Designing a minibinder against zonular occludens toxin Zot

The target is the zonular occludens toxin Zot from Eubacteriales, or possibly a single domain of it. The site combines an exposed β-strand with neighboring helices and loops, and offers both hydrophobic and charged side chains.

Target sequence: MITLYSGTPGSGKSLHLAEKLYYRVKNYNGVVIGNFTFNTNLIKGRHKGKYLSIDNDRLTPKRLEKFSRDFRNHYYKGKPLPEGKFLLVIDECQIMFNSREWQMSGRSEWLTFFTQHRKLGFDIILISQFDRMIDRQIRSLIEYELIHRKVNNYGAAGKVLGLLSGGSLFVSVKMWYPMKERLGAEFFIGKKKYFNMYDTYKMFETAKG

The starting binder, 79 residues long: MKRKEIYLKLKKNGKPFYIKLTIYSDDDDDYKLVVEPENNDDDDGDDFLDDFTFLAIAVFSYLKNGDSSLLKEFFKKHR

Predicted complex (target, then binder):
């Protein structure tokens, strides 16, 4: 499954992702691979899964394929991996898959990886502000888009919510991406523990560079 | 997380407006809500998010403060 998390800065997409990774690492015996720092030390107790950080310049289809093959041979004795044993998360994915500058070496290898991701045991989360920033051929492989937004205009009802939590309300609208069909919405309140699990300042400074 | 599903059979502009509401809670009494159209009608988008947002705020007000006034308002609008 390939899912896009979209939304502008402050939309809650990183908080929503951090919640997902928290429960994934805590409760699922699999491996999450991401291009950002994620502090699993904040997960209470023993957790079933693992998180591996990798820099963008080392994140290649060849490395991902080798990781999958080596894992399969070592732990599964060459037998098929469960679907979704691995979760690949690519934050700011437009840096790698920019729709205007996507011409460099590895384009064909990345497209091959994305079409074969299930056989390699990968589910994939791509993160970008807007879907249109991503190469069209990569976009054609997206199943779902989660569109994130901060709920700002509450009207009279919003006075009650502001008194309830002191925190922000966010919405994630789930779209079936091929047909742009709205499937539903998830509403969540921001929590400090999820914010603390990822290094916002490094991402912010990288975006300036 | 603990999970509860609630099915709402409502009307909007005289037409059926069916909603599946899923409430997730953790041990700290923190909640998140998933709101989905139940009947898969060709509901054309923009209004459903406004209704779902109001419902979500109304449910949070009830769960966190015991205040049912916004839920009552929501059900009056959709009967």
């Amino acid at each position: 499954m390939i899912t896009l998390y979209s939304g502008t800065p402050g939309s809650g997409k990183s908080l929503h992702l951090a919640e997902k990774l928290y429960y994934r690492v805590k409760n699922y015996n699999g491996v999450v691979i991401g291009n950002f720092t994620f502090n699993t030390n904040l997960i209470k107790g023993r957790h079933k899964g693992k998180y591996l950080s990798i820099d963008n310049d080392r994140l290649t289809p060849k490395r991902l394929e080798k990781f999958s093959r080596d894992f399969r041979n070592h732990y599964y004795k060459g037998k098929p991996l469960p679907e979704g044993k691995f979760l690949l998360v690519i934050d700011e994915c437009q840096i790698m898959f920019n729709s205007r500058e996507w011409q460099m070496s590895g384009r064909s290898e990345w497209l091959t990886f994305f079409t074969q991701h299930r056989k390699l045991g990968f589910d994939i989360i791509l993160i970008s502000q807007f879907d249109r920033m991503i190469d069209r051929q990569i976009r054609s492989l997206i199943e779902y888009e989660l569109i994130h937004r901060k709920v700002n205009n509450y009207g009279a009802a919003g006075k009650v919510l502001g008194l309830l939590s002191g925190g922000s309300l966010f919405v994630s609208v789930k779209m079936w991406y091929p047909m742009k069909e709205r499937l539903g919405a998830e509403f969540f309140i921001g929590k400090k523990k999820y914010f603390n699990m990822y290094d916002t300042y490094k991402m912010f400074e990288t975006a300036k560079g | 997380m603990k999970r509860k599903e609630i099915y709402l059979k409502l009307k909007k502009n005289g037409k059926p407006f069916y909603i599946k509401l899923t409430i997730y809670s953790d041990d700290d009494d923190d909640y998140k809500l998933v709101v989905e159209p139940e009947n898969n009608d060709d509901d054309d988008g923009d209004d459903f998010l406004d209704d779902f947002t109001f419902l979500a705020i109304a449910v949070f007000s009830y769960l966190k403060n015991g205040d049912s006034s916004l839920l009552k308002e929501f059900f009056k609008k959709h009967r």

All structures here are models, and every effect on binding comes from calculation rather than experiment.

At the start, the binder's third strand pairs with the target's, Leu33 and Val35 making backbone hydrogen bonds to target Phe187 and Ala185. The binder's first helix covers Phe187 and nearby hydrophobic residues, while its Lys32, Asp26 and Asp30 form salt bridges. Each variant is made from the running best and compared with it, and replacements always refer to the binder.

Met1Gln + Asp26Ser + Asp30Ser + Pro37Gln is predicted to be harmful. Both aspartates, on the second and third strands, lose their salt bridges to target Lys191, although Ser30 still hydrogen-bonds to it. Gln1 stays against target Tyr23, and Gln37 adds a backbone hydrogen bond to target Leu183. Lost charge pairing may outweigh that gain, but binder Phe60 also slips off target Ile189.

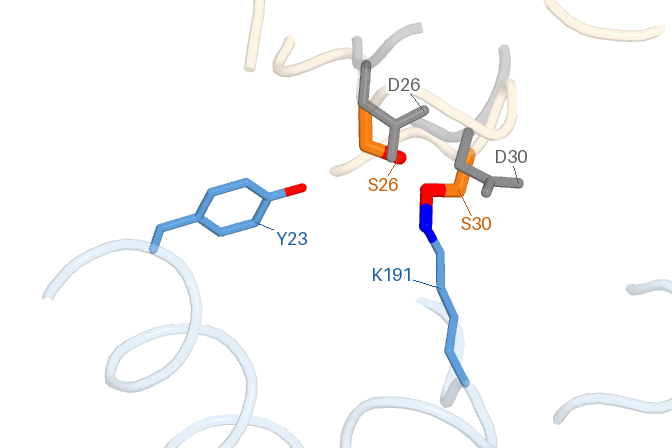
Asp30Ser and Asp26Ser near target Tyr23 and Lys191, with old side chains in gray, new ones in orange and target residues in blue. These views use one predicted model apiece and draw its polar contacts as dashes; the description keeps to bonds found in a majority of the models.

Lys32Glu + Ala56Val + Ile57Val + Phe60Leu is predicted to be very harmful. Lys32 bridges target Glu19 and Glu186, whereas glutamate puts a like charge beside them. In the binder's helix, Val57 no longer reaches target Tyr154 or Leu161, and Leu60 only grazes target Leu169, leaving Phe187 and Ile189 behind. Repulsion and poorer packing are both plausible causes.

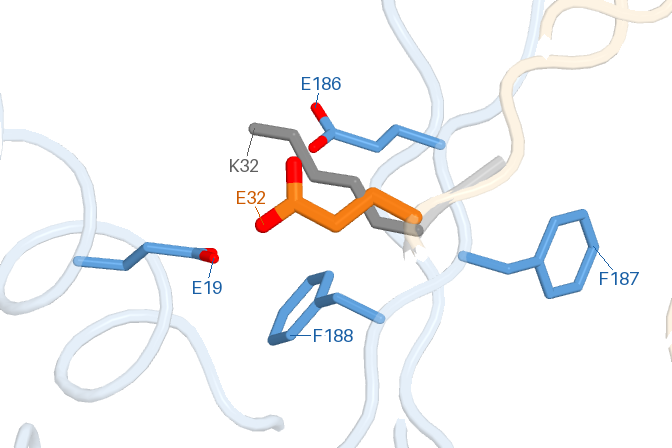
Lys32Glu with target Glu19, Glu186, Phe187 and Phe188.

The prediction for Val35Leu + Phe48Tyr + Leu49Trp + Phe52Asp is also harmful, though less so. All four positions keep their partners, and Trp49 reaches target Arg182 as well as Val173. I suspect Asp52, which sets a carboxylate against target Phe187 where an aromatic ring was, but this variant cannot isolate it.

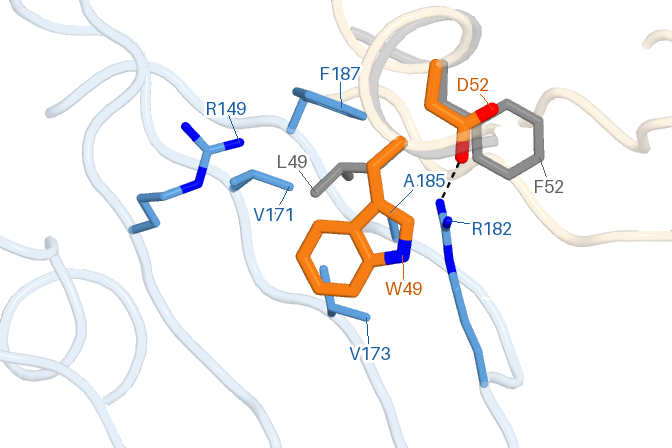
Leu49Trp and Phe52Asp with target Arg149, Val171, Val173, Arg182, Ala185 and Phe187.

Leu33Trp, on the pairing strand, is predicted to be very harmful by itself. The backbone hydrogen bond survives, and the indole adds packing against target Leu169 and Phe187. However, binder Phe60 loses Leu169, and several polar contacts rearrange. The large ring probably intrudes on space the binder's helix already uses, so its extra contacts come at a cost.

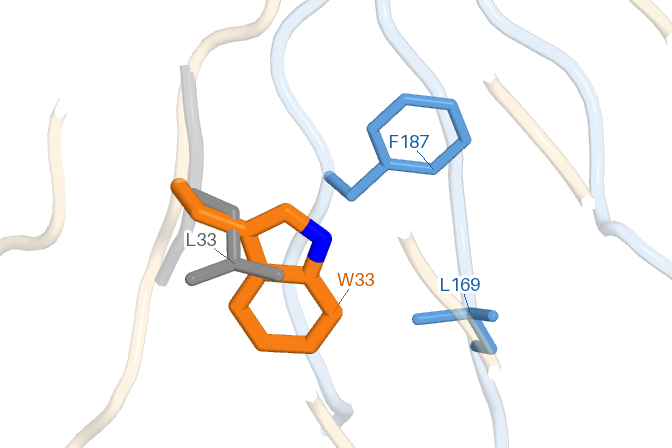
Leu33Trp with target Leu169 and Phe187.

Lys32Trp + Pro37Arg + Leu49Met + Phe52Leu comes out as harmful in the prediction. Trp32 spreads over target Glu19, Tyr23, Glu186 and Phe188 but gives up the lysine's salt bridges. Met49 moves from target Val173 to Arg182, which binder Phe48 leaves. Leu52 stays on target Phe187, and Arg37 hardly engages the target. No single cause stands out.

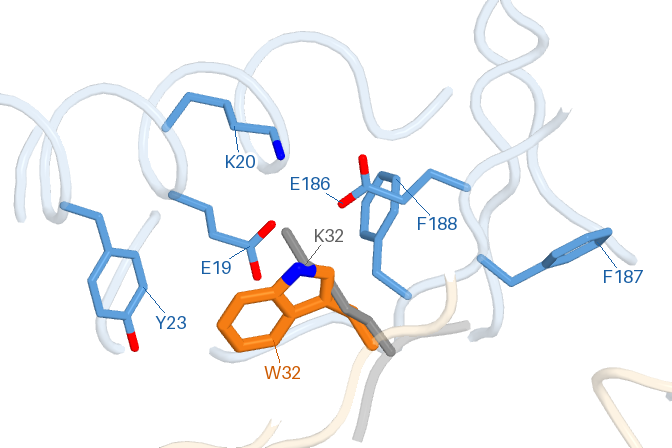
Lys32Trp with target Glu19, Lys20, Tyr23, Glu186, Phe187 and Phe188.

Pro37Asp alone is predicted to be harmful. Proline only brushes target Leu183 and Gly184, and aspartate brushes Leu183, so the contacts explain little. Proline may help by restraining this part of the binder's strand.

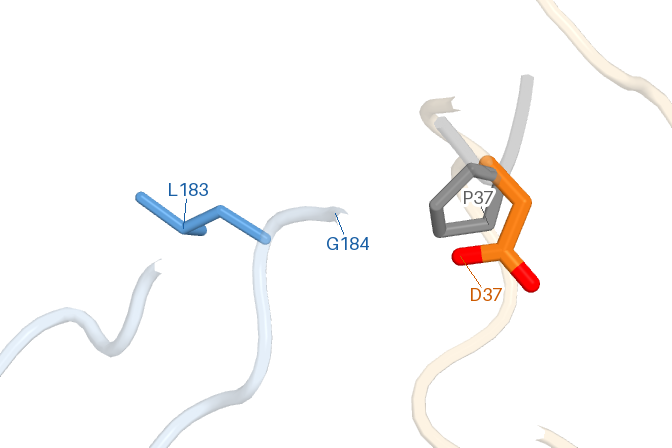
Pro37Asp with target Leu183 and Gly184.

Val35Ile is predicted to be helpful, and it becomes the running best. The residue keeps its backbone hydrogen bond to target Ala185 and its packing on Phe187. Isoleucine retains the β-branching that suits a strand and adds a carbon, which may fill the space more snugly. A salt bridge also appears between binder Asp27 and target Lys26, away from the replacement.

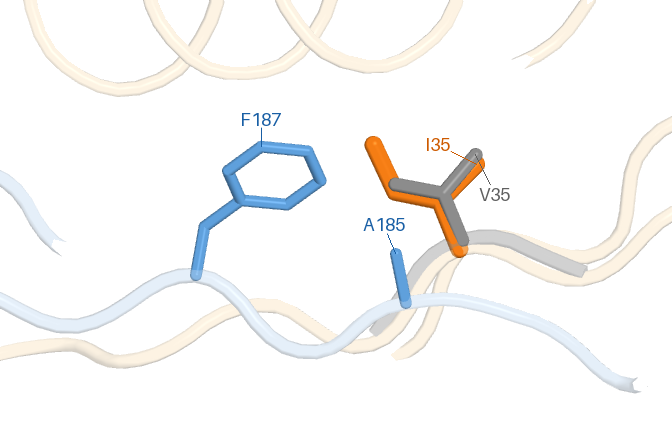
Val35Ile with target Ala185 and Phe187.

Asn40Lys, in the loop after that strand, is predicted to be harmless but no improvement, and is not kept. Asparagine has no stable partner, and lysine comes only marginally within reach of target Glu181.

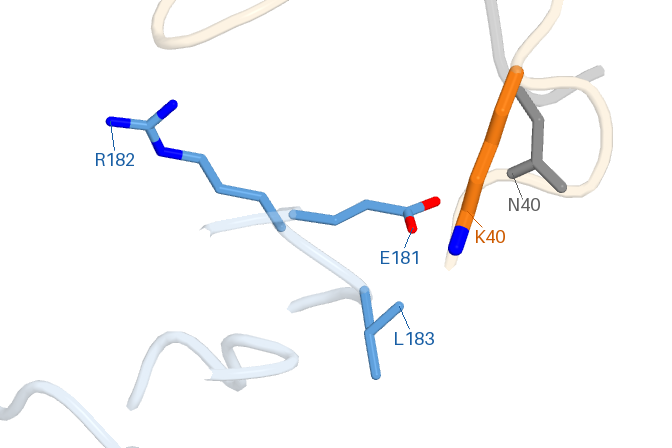
Asn40Lys with target Glu181, Arg182 and Leu183.

Asp28Glu + Ile35Leu + Ala56Leu + Ser61Asp is predicted to be severely harmful. The binder cannot be placed reliably, so the new contacts are unknown. In the running best, Asp28 pairs with target Lys44, Lys191 and Lys193, Ile35 and Ala56 both rest on target Phe187, and Ser61 has no steady partner. Two leucines might crowd that ring.

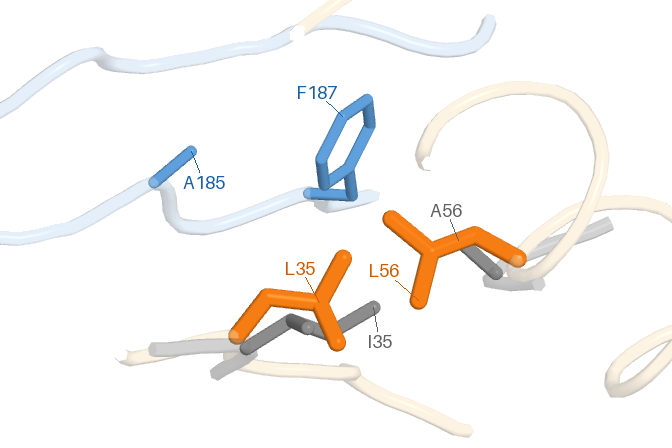
Ile35Leu and Ala56Leu with target Ala185 and Phe187.

With Lys32Ile + Leu33Val + Asn40Lys + Asp43Met, the predicted effect is helpful, and all four join Ile35 in the running best. Ile32 packs against target Glu19 and Glu186 without salt bridges, so a positive charge here is evidently dispensable in this setting. Val33 keeps the strand pairing, and both new strand residues are β-branched.

The binder's loop changes more. Asp43 had no steady contact, but Met43 lies across target Arg182, Leu183 and Gly184 and makes a backbone hydrogen bond to Arg182. Lys40 now packs on target Glu181 and Leu183. Since Asn40Lys alone was neutral, the gain presumably needs at least one of its companions. Elsewhere, binder Asp26 switches from target Lys191 to Lys193, and Asp30 gains a hydrogen bond to target Tyr194.

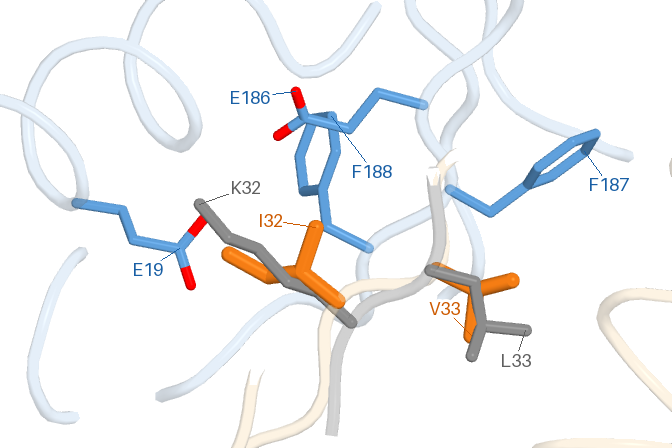
Lys32Ile and Leu33Val with target Glu19, Glu186, Phe187 and Phe188.

Asp29Glu is predicted to be harmless, leaving the running best unchanged. The charge is conserved at the start of the third strand, while a backbone hydrogen bond to target Lys191 fades to a glancing contact. That bond seems to contribute little.

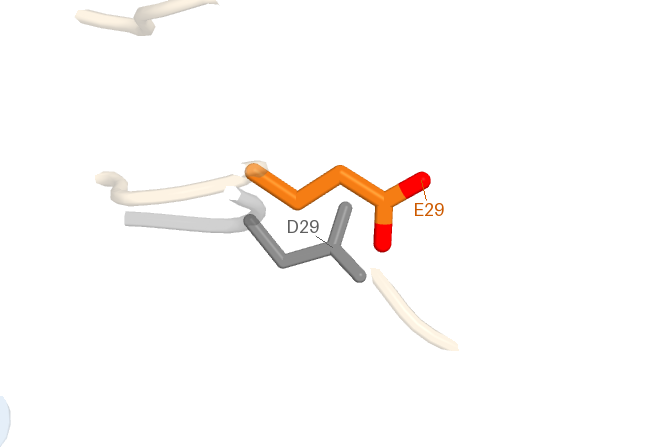
Asp29Glu, with no target residue close enough to be drawn.

For Asp26Lys + Asp29Thr + Pro37Tyr + Phe48Arg, the prediction is harmful. Lys26 finds a salt bridge to target Glu19, but the aspartate's bridge to target Lys193 and hydrogen bond to Tyr23 go, as do binder Asp28's bridges to target Lys44 and Lys193. Thr29 keeps its backbone bond, and Tyr37 gains one to target Leu183. Arg48 abandons target Arg182, as like charges might. Adding positive charge near these basic patches is a likely cost, as is losing the proline.

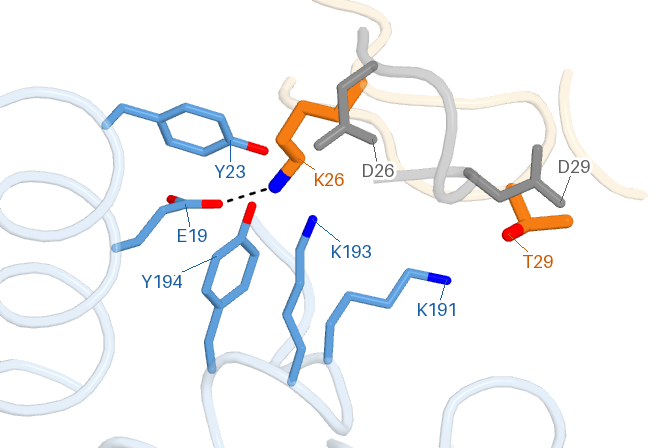
Asp26Lys and Asp29Thr with target Glu19, Tyr23, Lys191, Lys193 and Tyr194.

Met43Pro + Asp44Asn + Ala56Gln + Phe60Tyr is predicted to be strongly harmful. No trustworthy binding mode emerges, so I can reason only from the old contacts. Proline removes the methionine side chain and backbone NH beside target Arg182, which binder Asp44 only skims. Gln56 and Tyr60 would bring bulk and polar groups to the hydrophobic surface around target Phe187.

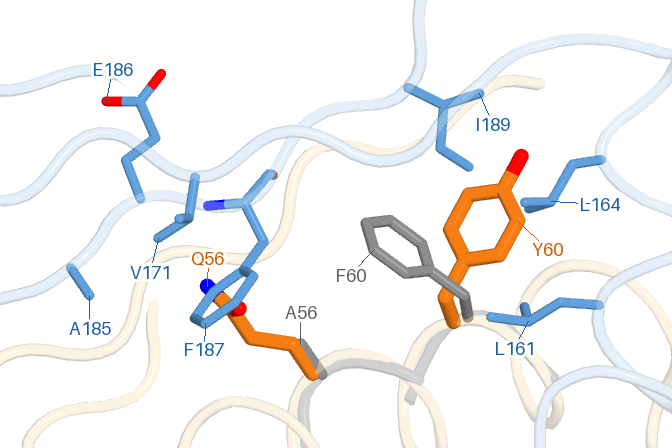
Phe60Tyr and Ala56Gln, laid onto the earlier design's pose, with target Leu161, Leu164, Val171, Ala185, Glu186, Phe187 and Ile189.

Asp26Ile + Asp28Gln + Ile32Arg + Val33Lys is likewise predicted to be very harmful. Again the binder's placement is too uncertain to read. The variant removes acids that pair with target Lys44 and Lys193. Arg32 could in principle suit the target's glutamates, but Lys33 would probably point a charge toward the hydrophobic patch.

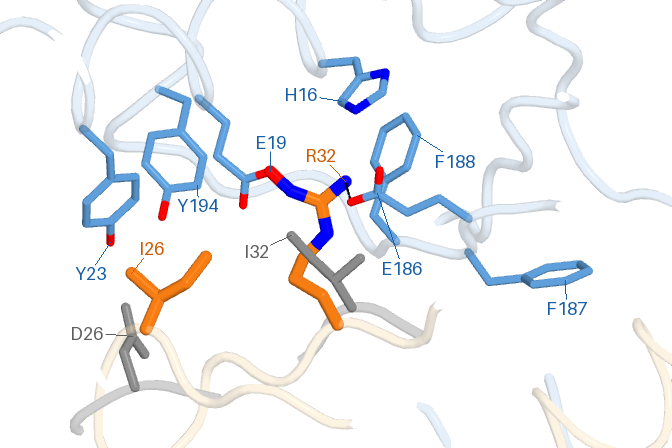
Ile32Arg and Asp26Ile with target His16, Glu19, Tyr23, Glu186, Phe187, Phe188 and Tyr194.

A very harmful effect is predicted for Gly45Ser + Phe52Val + Phe60Met + Leu70Val. Ser45 loses the glycine's backbone hydrogen bond to target Arg182, and binder Phe48 comes off that arginine too. On the second helix, Val70 falls short of target Ala157 and Val160, which leucine reaches. Val52 and Met60 keep their partners, though perhaps with less surface than the rings offer. The blame cannot be apportioned.

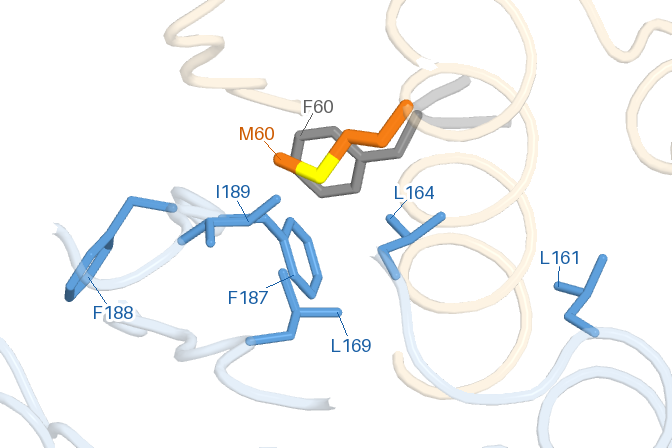
Phe60Met with target Leu161, Leu164, Leu169, Phe187, Phe188 and Ile189.

Ile35Pro is predicted to be very harmful on its own. Proline still packs on target Phe187, but it has no backbone NH, and the hydrogen bonding to target Ala185 disappears. Binder Asp46 also loses its salt bridge to target Arg182. This suggests that side-chain packing cannot make up for broken strand pairing.

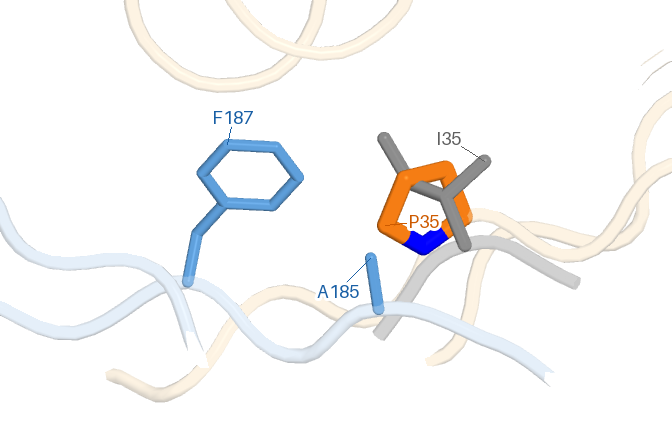
Ile35Pro with target Ala185 and Phe187.

Asn65Glu, in the binder's first helix, is predicted to be harmless and is not carried forward. Glutamate packs against target Leu163, which asparagine only grazes, yet the added contact brings no clear gain.

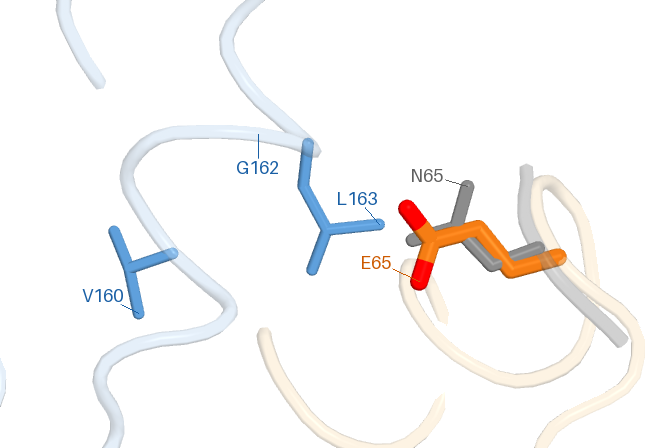
Asn65Glu with target Val160, Gly162 and Leu163.

Asn65Ser is predicted to be neutral too, and the running best stands. Serine just skims target Leu164, and binder Asp46 loses its bridge to target Arg182 without evident cost. With both longer and shorter side chains tolerated, position 65 looks peripheral.

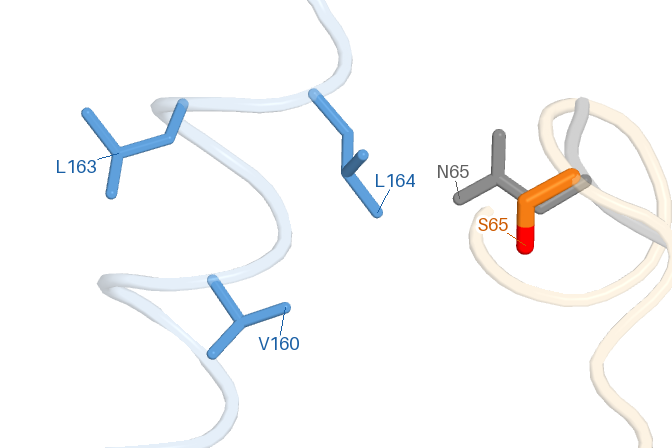
Asn65Ser with target Val160, Leu163 and Leu164.

The best design overall carries Lys32Ile + Leu33Val + Val35Ile + Asn40Lys + Asp43Met. It is predicted to bind better than the start, and its interface is modelled with confidence.

Final sequence: MKRKEIYLKLKKNGKPFYIKLTIYSDDDDDYIVVIEPENKDDMDGDDFLDDFTFLAIAVFSYLKNGDSSLLKEFFKKHR

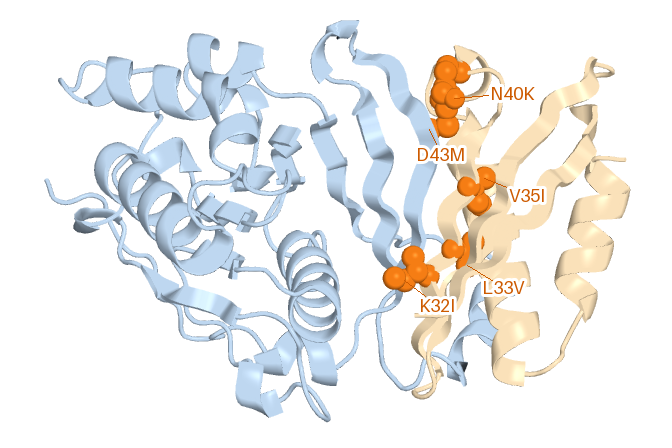
The whole final complex, with the target in pale blue, the binder in pale orange and side chains that differ from the start as orange spheres.

The predictions favor a binder that pairs its backbone with target Ala185 and Phe187, using β-branched residues: isoleucine at binder position 35, valine at 33 and, less certainly, isoleucine at 32. Proline at 35 and tryptophan at 33 are strongly disfavored. Pro37 is worth keeping, since every variant without it fares worse, even those that gain a hydrogen bond.

Over target Phe187 and the adjoining hydrophobic patch, the predictions favor the binder's original Phe52, small Ala56, Ile57, Phe60 and Leu70, although these are only ever changed in combination. Grouped replacements also support acids at 26, 28 and 30 facing the target's lysines, and a loop with Lys40, Met43 and Gly45 lying along target Glu181 to Gly184, with Phe48 on Arg182. Positions 29 and 65 tolerate the polar alternatives tried. The things to avoid are like charges facing each other, polar groups in the hydrophobic patch, and bulk that displaces existing packing.